The target is a HigA-family addiction module antidote protein from Bacteroidales, or possibly one domain of it: MNELTAYIPTHPGAVIKEELEYRQISQKKFAELVSMPYSMLNEILNGKRPVSAEFALSVEAALGISADLLGRMQTRYNFTLARKDQKTLARLDAIRNICASLL

The starting design is a 92-residue minibinder: SSEKFLKALAKESGVDFDEILKAFKKDPKLKKAFENLYDNILKQGSKEAFKKSKEFKEFKRVVWNSKVPNLDLLIDVLSGMDFKELKKLAKQ

Backbone model:
Amino acid sequence: MNELTAYIPTHPGAVIKEELEYRQISQKKFAELVSMPYSMLNEILNGKRPVSAEFALSVEAALGISADLLGRMQTRYNFTLARKDQKTLARLDAIRNICASLL
Amino acid sequence: SSEKFLKALAKESGVDFDEILKAFKKDPKLKKAFENLYDNILKQGSKEAFKKSKEFKEFKRVVWNSKVPNLDLLIDVLSGMDFKELKKLAKQ
Repeated sequence: MNELTAYIPTHPGAVIKEELEYRQISQKKFAELVSMPYSMLNEILNGKRPVSAEFALSVEAALGISADLLGRMQTRYNFTLARKDQKTLARLDAIRNICASLL
Repeated sequence: SSEKFLKALAKESGVDFDEILKAFKKDPKLKKAFENLYDNILKQGSKEAFKKSKEFKEFKRVVWNSKVPNLDLLIDVLSGMDFKELKKLAKQ
């Protein structure tokens, strides 16, 4: 049986943030290079905003980071948090009760 | 040993150990980065020092650039596991 880890998955923004730090590229400079407002980039790099597919492709073009990796990480992050969210859990239970006859 | 440690990390993360071994064979930089990480865990005294270490930063970079599916899950375990437990696994 596969057991999912209990650990918080890494937000894909961390990959980008650490690569920018490694290359000594400022967030402001990178925002200019990808034509994004600095505040929006900062939110992505700090895990407060999702990495969109378009942005992931822009990062791949600029830095060589796999857009597929970023997409998989974002999906894993989203599902892990959603599965732990109490409002979501309550709604899922309600759906299961209503739809039990469909199974 | 480093192999026992890797096997324990694979189990904790749900990554197939044989797939990691195949990845190490194909990418000597990945294997070397792991060995450096392992040696560093054995000598670091705190989680904070470990997480700031160049060995952990380099391992993350090499993993994220490796194109190996799901290998990044190892990083989640390394980041999240209690450091005393991590060292215990490393020392087995």

The site combines helical target residues (Val15, Glu18, Glu19, Tyr22, Leu69, Arg72, Met73 and Arg76) with loop residues (Tyr7 to Thr10, Ile65 and Ser66). The binder meets it mainly through helices 5 and 6. All structures and effects described here are computed, not measured by experiment.

## Trp64, Val68 and Pro69

Variant p.Trp64Met + p.Val68Gln + p.Pro69Gln gives a large predicted loss of affinity and has no reliable bound model. In the starting binder, Trp64 rests on the target's Val15, Glu18 and Leu69, Val68 makes no consistent contact, and Pro69 only grazes target Arg72. Losing the broad aromatic ring is a plausible cause, but the three swaps cannot be separated.

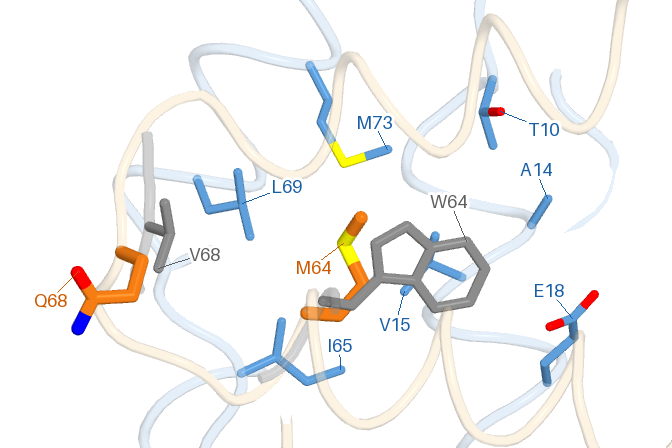
The p.Trp64Met and p.Val68Gln swaps near target Val15, Glu18 and Leu69, with old side chains gray, new ones orange and target residues blue. In every panel, a dashed line is a polar contact in that particular model; the text counts only contacts that most of the models share.

## Asp76

If the binder takes on p.Asp76Phe, its engagement will likely be severely impaired. Asp76, on helix 6, lies against target Pro9 and hydrogen-bonds to Thr10, including its backbone. Phenylalanine is bulkier and cannot accept those bonds, which may be why no convincing complex emerges.

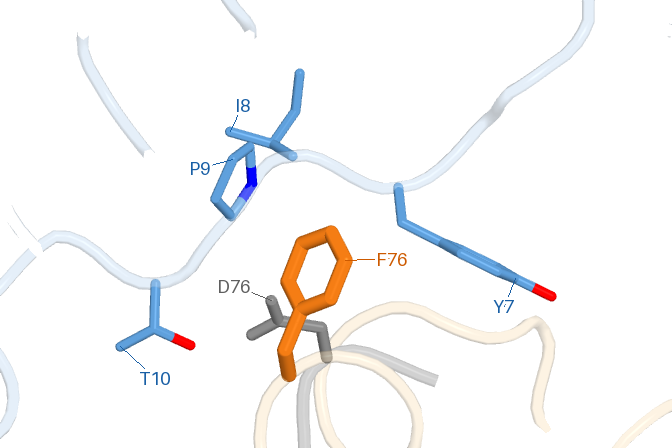
The p.Asp76Phe swap beside target Tyr7, Ile8, Pro9 and Thr10.

## Arg61

Introducing p.Arg61Asn sharply lowers predicted affinity and leaves the binder's placement uncertain. From helix 5, arginine forms a salt bridge with target Glu19 and lies against Tyr22. Asparagine, short and neutral, probably has neither the reach nor the charge to replace it.

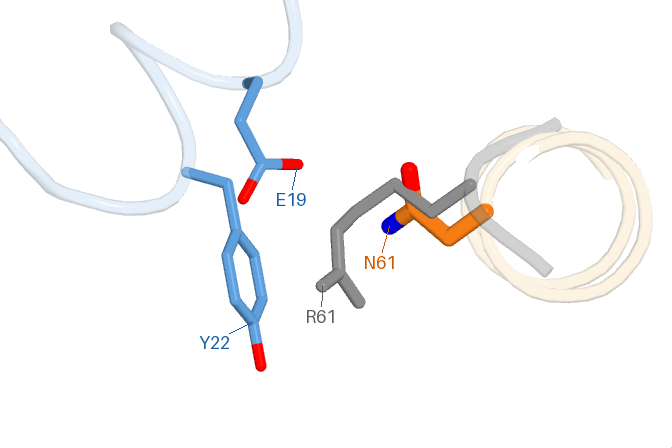
The p.Arg61Asn swap with target Glu19 and Tyr22.

## Met81

Variant p.Met81Lys leaves predicted affinity about level and is not carried forward. This loop residue leans on target Tyr7 as either methionine or lysine, and the binder's Glu12 now joins it there. A long aliphatic stem seems to serve, whether or not it ends in a charge.

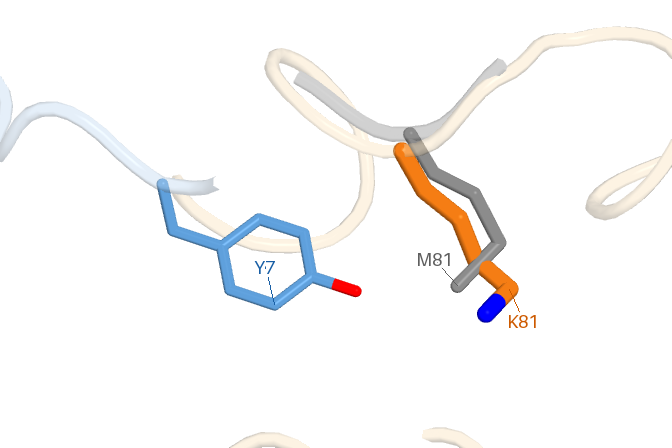
The p.Met81Lys swap next to target Tyr7.

## Arg61 again

With p.Arg61Met, engagement will likely be much weaker. Methionine still touches target Glu19, but the salt bridge and the contact with Tyr22 are gone. Length alone apparently cannot stand in for arginine's flat, charged guanidinium group.

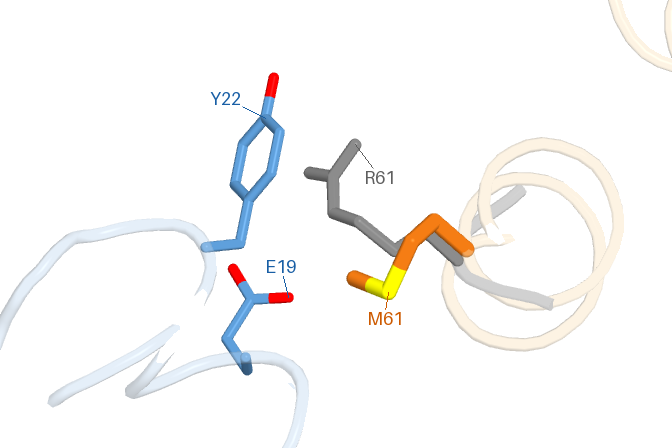
The p.Arg61Met swap with target Glu19 and Tyr22.

## Leu73

Introducing p.Leu73Trp leaves modelled affinity essentially unchanged, so the starting design remains the current lead. Tryptophan keeps leucine's contact with target Arg76 and also reaches Leu4, but the binder's Asp72 loses its salt bridge to that same arginine. The two effects may cancel.

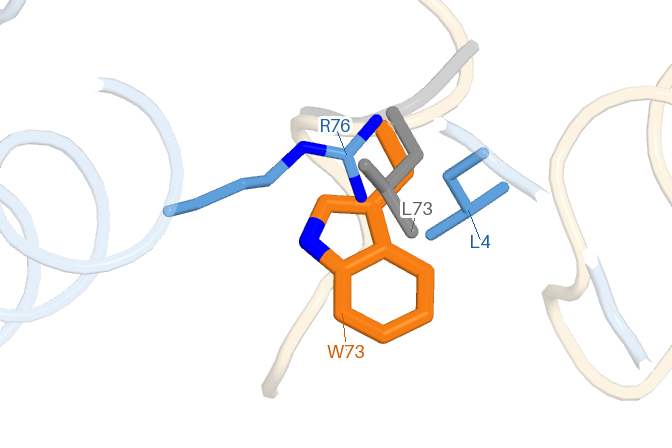
The p.Leu73Trp swap with target Leu4 and Arg76.

## Lys57

Variant p.Lys57Leu brings a predicted loss of affinity. Either side chain on helix 5 only brushes target Glu18, so direct contacts do not explain the result. Removing a positive charge near an acidic surface could contribute.

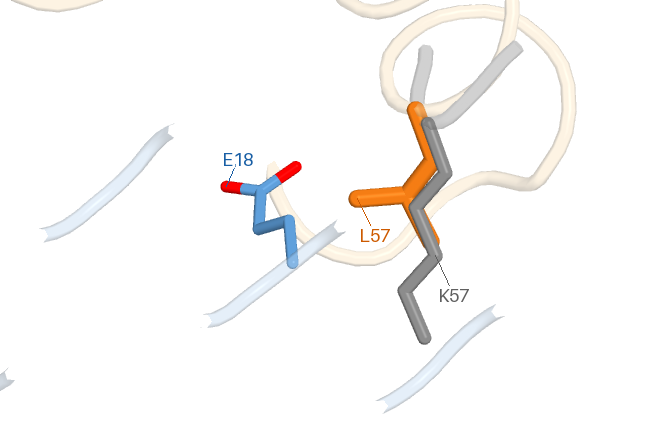
The p.Lys57Leu swap near target Glu18.

## Lys67, Asp72 and Leu73

If the binder takes on p.Lys67Gly + p.Asp72Thr + p.Leu73Ile, its engagement will likely be enhanced, and this becomes the current lead. Thr72 gives up aspartate's salt bridge with target Arg76, keeps the contact with Leu69 and adds Met73. Ile73 rests on target Arg76 as leucine did, while loop position 67 remains marginal.

Elsewhere, the binder's Pro69 settles onto target Leu69 and Arg72, Asn65 hydrogen-bonds to target Glu19, and Trp64 comes off Leu69. The binder's Asp76 now pairs with target Arg76. A better fit over the hydrophobic patch at target Leu69 and Met73 is a reasonable reading, though no single swap can claim the credit.

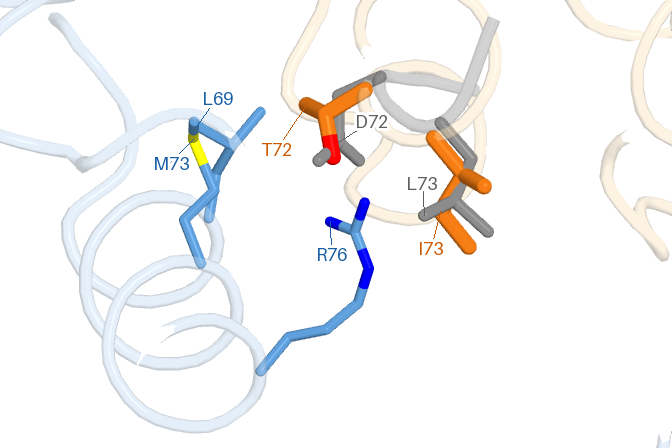
The p.Asp72Thr and p.Leu73Ile swaps with target Leu69, Met73 and Arg76.

## Val68, Pro69 and Val77

Introducing p.Val68Tyr + p.Pro69Gln + p.Val77Arg lowers predicted affinity relative to the current lead. Tyr68 skims target Leu69 as valine did, and Gln69 keeps proline's partners. Arg77 retains valine's contact with target Tyr7, hydrogen-bonds to it and forms a salt bridge with Glu3. However, the binder's Thr72 leaves target Leu69 and Met73, and Asn65 loses its bond to Glu19. New polar contacts at the edge apparently fail to repay those losses, whichever swap causes them.

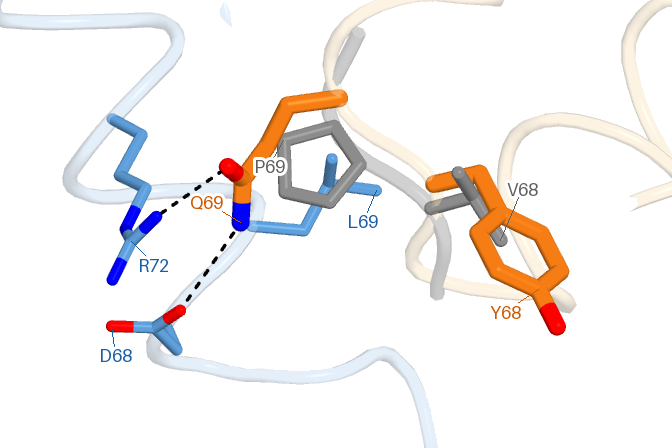
The p.Pro69Gln and p.Val68Tyr swaps near target Asp68, Leu69 and Arg72.

## Trp64

Variant p.Trp64Glu shows a steep fall in predicted affinity, with no dependable docking. In the current lead, the tryptophan covers target Thr10, Val15 and Glu18. Glutamate would put a negative charge against a nonpolar valine and close to another carboxylate, probably a poor match on both counts.

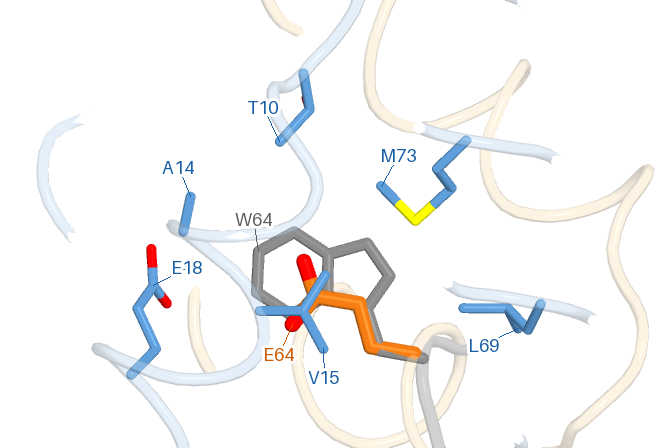
The p.Trp64Glu swap, overlaid on the earlier design's pose, near target Thr10, Val15 and Glu18.

## Asp76 again

With p.Asp76Met, engagement will likely be badly impaired, and the complex can no longer be modelled with confidence. The aspartate here both hydrogen-bonds to target Thr10 and pairs with Arg76. Flexible methionine fails as phenylalanine did, suggesting that the carboxylate matters more than simply filling the space.

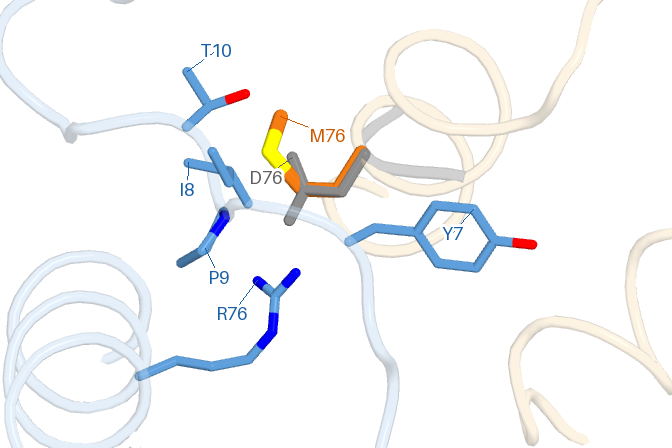
The p.Asp76Met swap, overlaid on the earlier design's pose, near target Pro9, Thr10 and Arg76.

## Glu12, Lys60 and Asp76

Introducing p.Glu12Asp + p.Lys60Ile + p.Asp76Ser greatly reduces predicted affinity and yields no trustworthy pose. In the current lead, Glu12 on helix 1 hydrogen-bonds to target Tyr7, Lys60 forms a salt bridge with Glu18, and Asp76 holds Thr10 and Arg76 on the target. The swaps shorten the first side chain and remove the charges of the other two. The result fits the earlier sensitivity at binder position 76, but any of them could contribute.

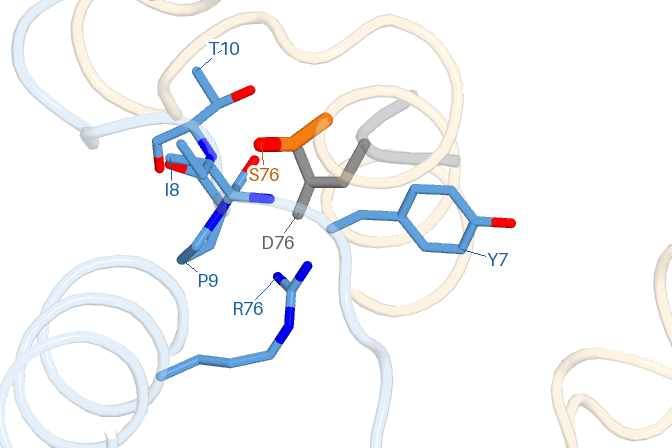
The p.Asp76Ser swap, overlaid on the earlier design's pose, near target Pro9, Thr10 and Arg76.

## Returning to Arg61

Variant p.Arg61Phe carries a large predicted loss, with no well-defined binding mode. In the current lead, the arginine's steady contact is with target Tyr22, which an aromatic ring might seem able to replace. Yet phenylalanine fails along with asparagine and methionine. All three are neutral, so a positive charge near target Glu19 probably matters even when a salt bridge is not evident.

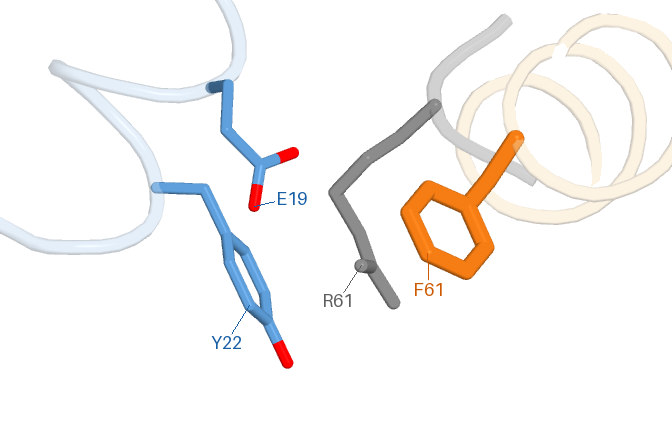
The p.Arg61Phe swap with target Glu19 and Tyr22.

## Val63

If the binder takes on p.Val63Tyr, its engagement will likely be much weaker. Valine, on helix 5, hardly reaches target Leu69, and tyrosine finds no stable target partner. Meanwhile the binder's Asn65 loses its bond to target Glu19, and Thr72 slips off Leu69. The effect looks indirect, perhaps because the large ring disturbs the binder's own packing.

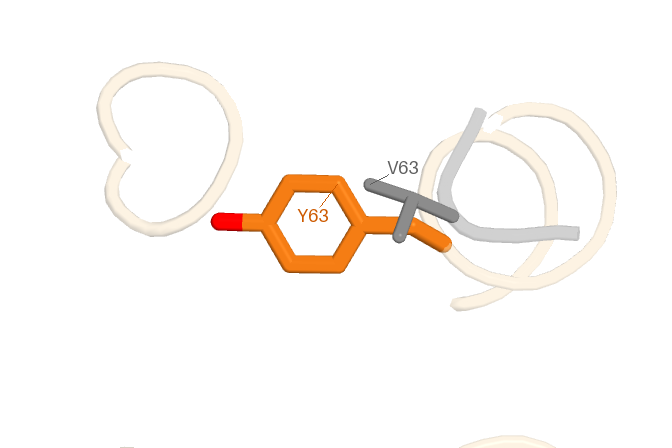
The p.Val63Tyr swap, with no target residue close enough to be drawn.

## Returning to Trp64

Introducing p.Trp64Tyr raises predicted affinity, and this variant becomes the current lead. Tyrosine stays on target Val15 but gives up tryptophan's contacts with Thr10 and Glu18. The binder's Asn65 also loses its bond to Glu19, and Arg61 comes near the like charge of target Arg23, so the contacts do not account for the gain. Possibly the smaller ring sits more comfortably while keeping the aromatic face that methionine and glutamate lack.

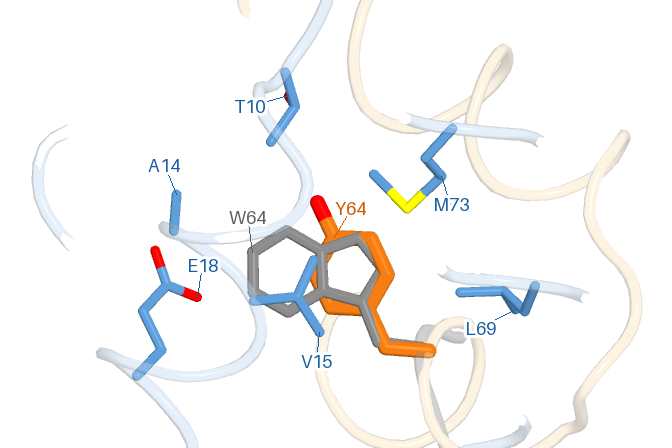
The p.Trp64Tyr swap near target Thr10, Val15, Glu18, Leu69 and Met73.

## Gly80

Variant p.Gly80Arg gives a predicted loss of affinity. Glycine, on helix 6, only grazes target Tyr7, whereas arginine lies against Tyr7 and Ile8 and hydrogen-bonds to the Ile8 backbone. At the same time, the binder's Glu12 loses both its hydrogen bond and its packing with Tyr7. The newcomer seems to displace a more useful interaction.

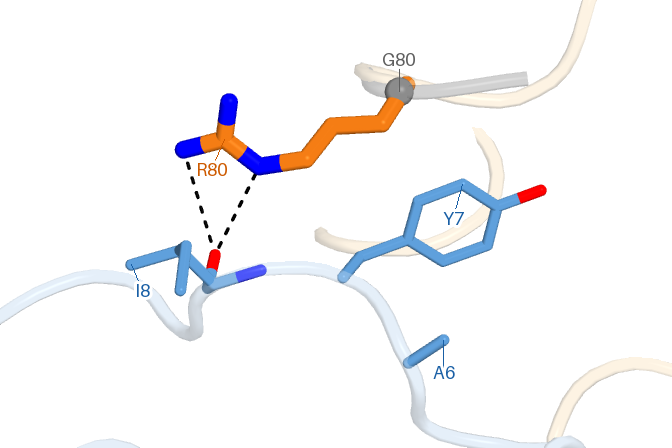
The p.Gly80Arg swap beside target Ala6, Tyr7 and Ile8.

## Pro69

With p.Pro69Phe, engagement will likely be enhanced, and the swap is kept. Proline, on helix 6, touches target Leu69 and Arg72; phenylalanine retains those and extends to Met73 and Arg76. Its ring probably suits a surface made of hydrophobic side chains and arginine stems. Glutamine, tried here only alongside other swaps, shows no such extension.

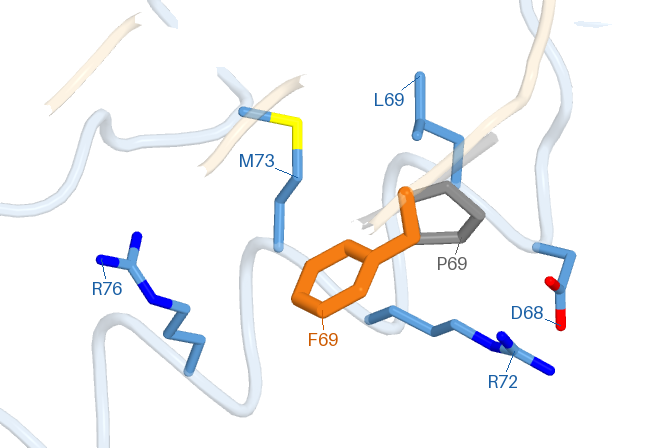
The p.Pro69Phe swap with target Asp68, Leu69, Arg72, Met73 and Arg76.

## What the target asks of a binder

The best design overall carries p.Trp64Tyr + p.Lys67Gly + p.Pro69Phe + p.Asp72Thr + p.Leu73Ile: SSEKFLKALAKESGVDFDEILKAFKKDPKLKKAFENLYDNILKQGSKEAFKKSKEFKEFKRVVYNSGVFNLTILIDVLSGMDFKELKKLAKQ

Its predicted affinity is far above that of the start, and its interface is modelled with confidence. In this complex, the binder's Tyr64 reaches target Leu69 and Met73 as well as Val15.

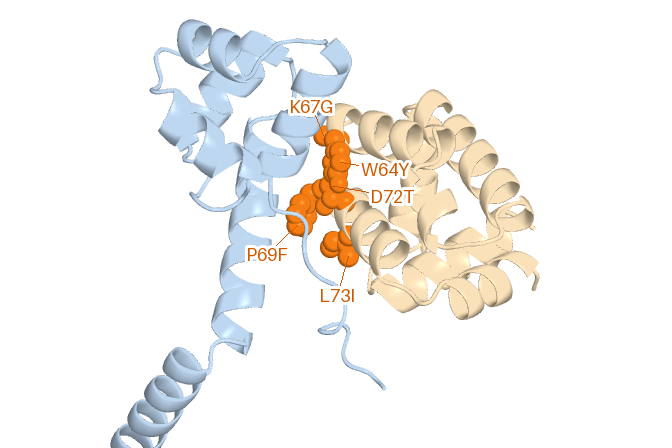
The final complex, with the target pale blue, the binder pale orange and side chains that differ from the start as orange spheres.

The predictions favor a nonpolar center held between polar anchors. Over target Val15, Leu69 and Met73, they favor aromatic rings at binder positions 64 and 69, tyrosine and phenylalanine respectively. Beside these sit Thr72 and Ile73, whose benefit is seen only together with Gly67.

On one flank, they favor aspartate at binder position 76 to engage target Thr10 and Arg76. On the other, they favor arginine at 61 against target Glu19 and Tyr22, with Lys60 pairing with Glu18, although that lysine is never tested alone. The binder's Glu12 and Val77 hold target Tyr7.

The models argue against neutral residues at binder positions 61 and 76, an acid at 64, leucine in place of Lys57, and bulky replacements for Val63 or Gly80. Positions 73 and 81 appear more forgiving. Extra contacts at the rim bring no predicted gain here when they come at the expense of existing ones.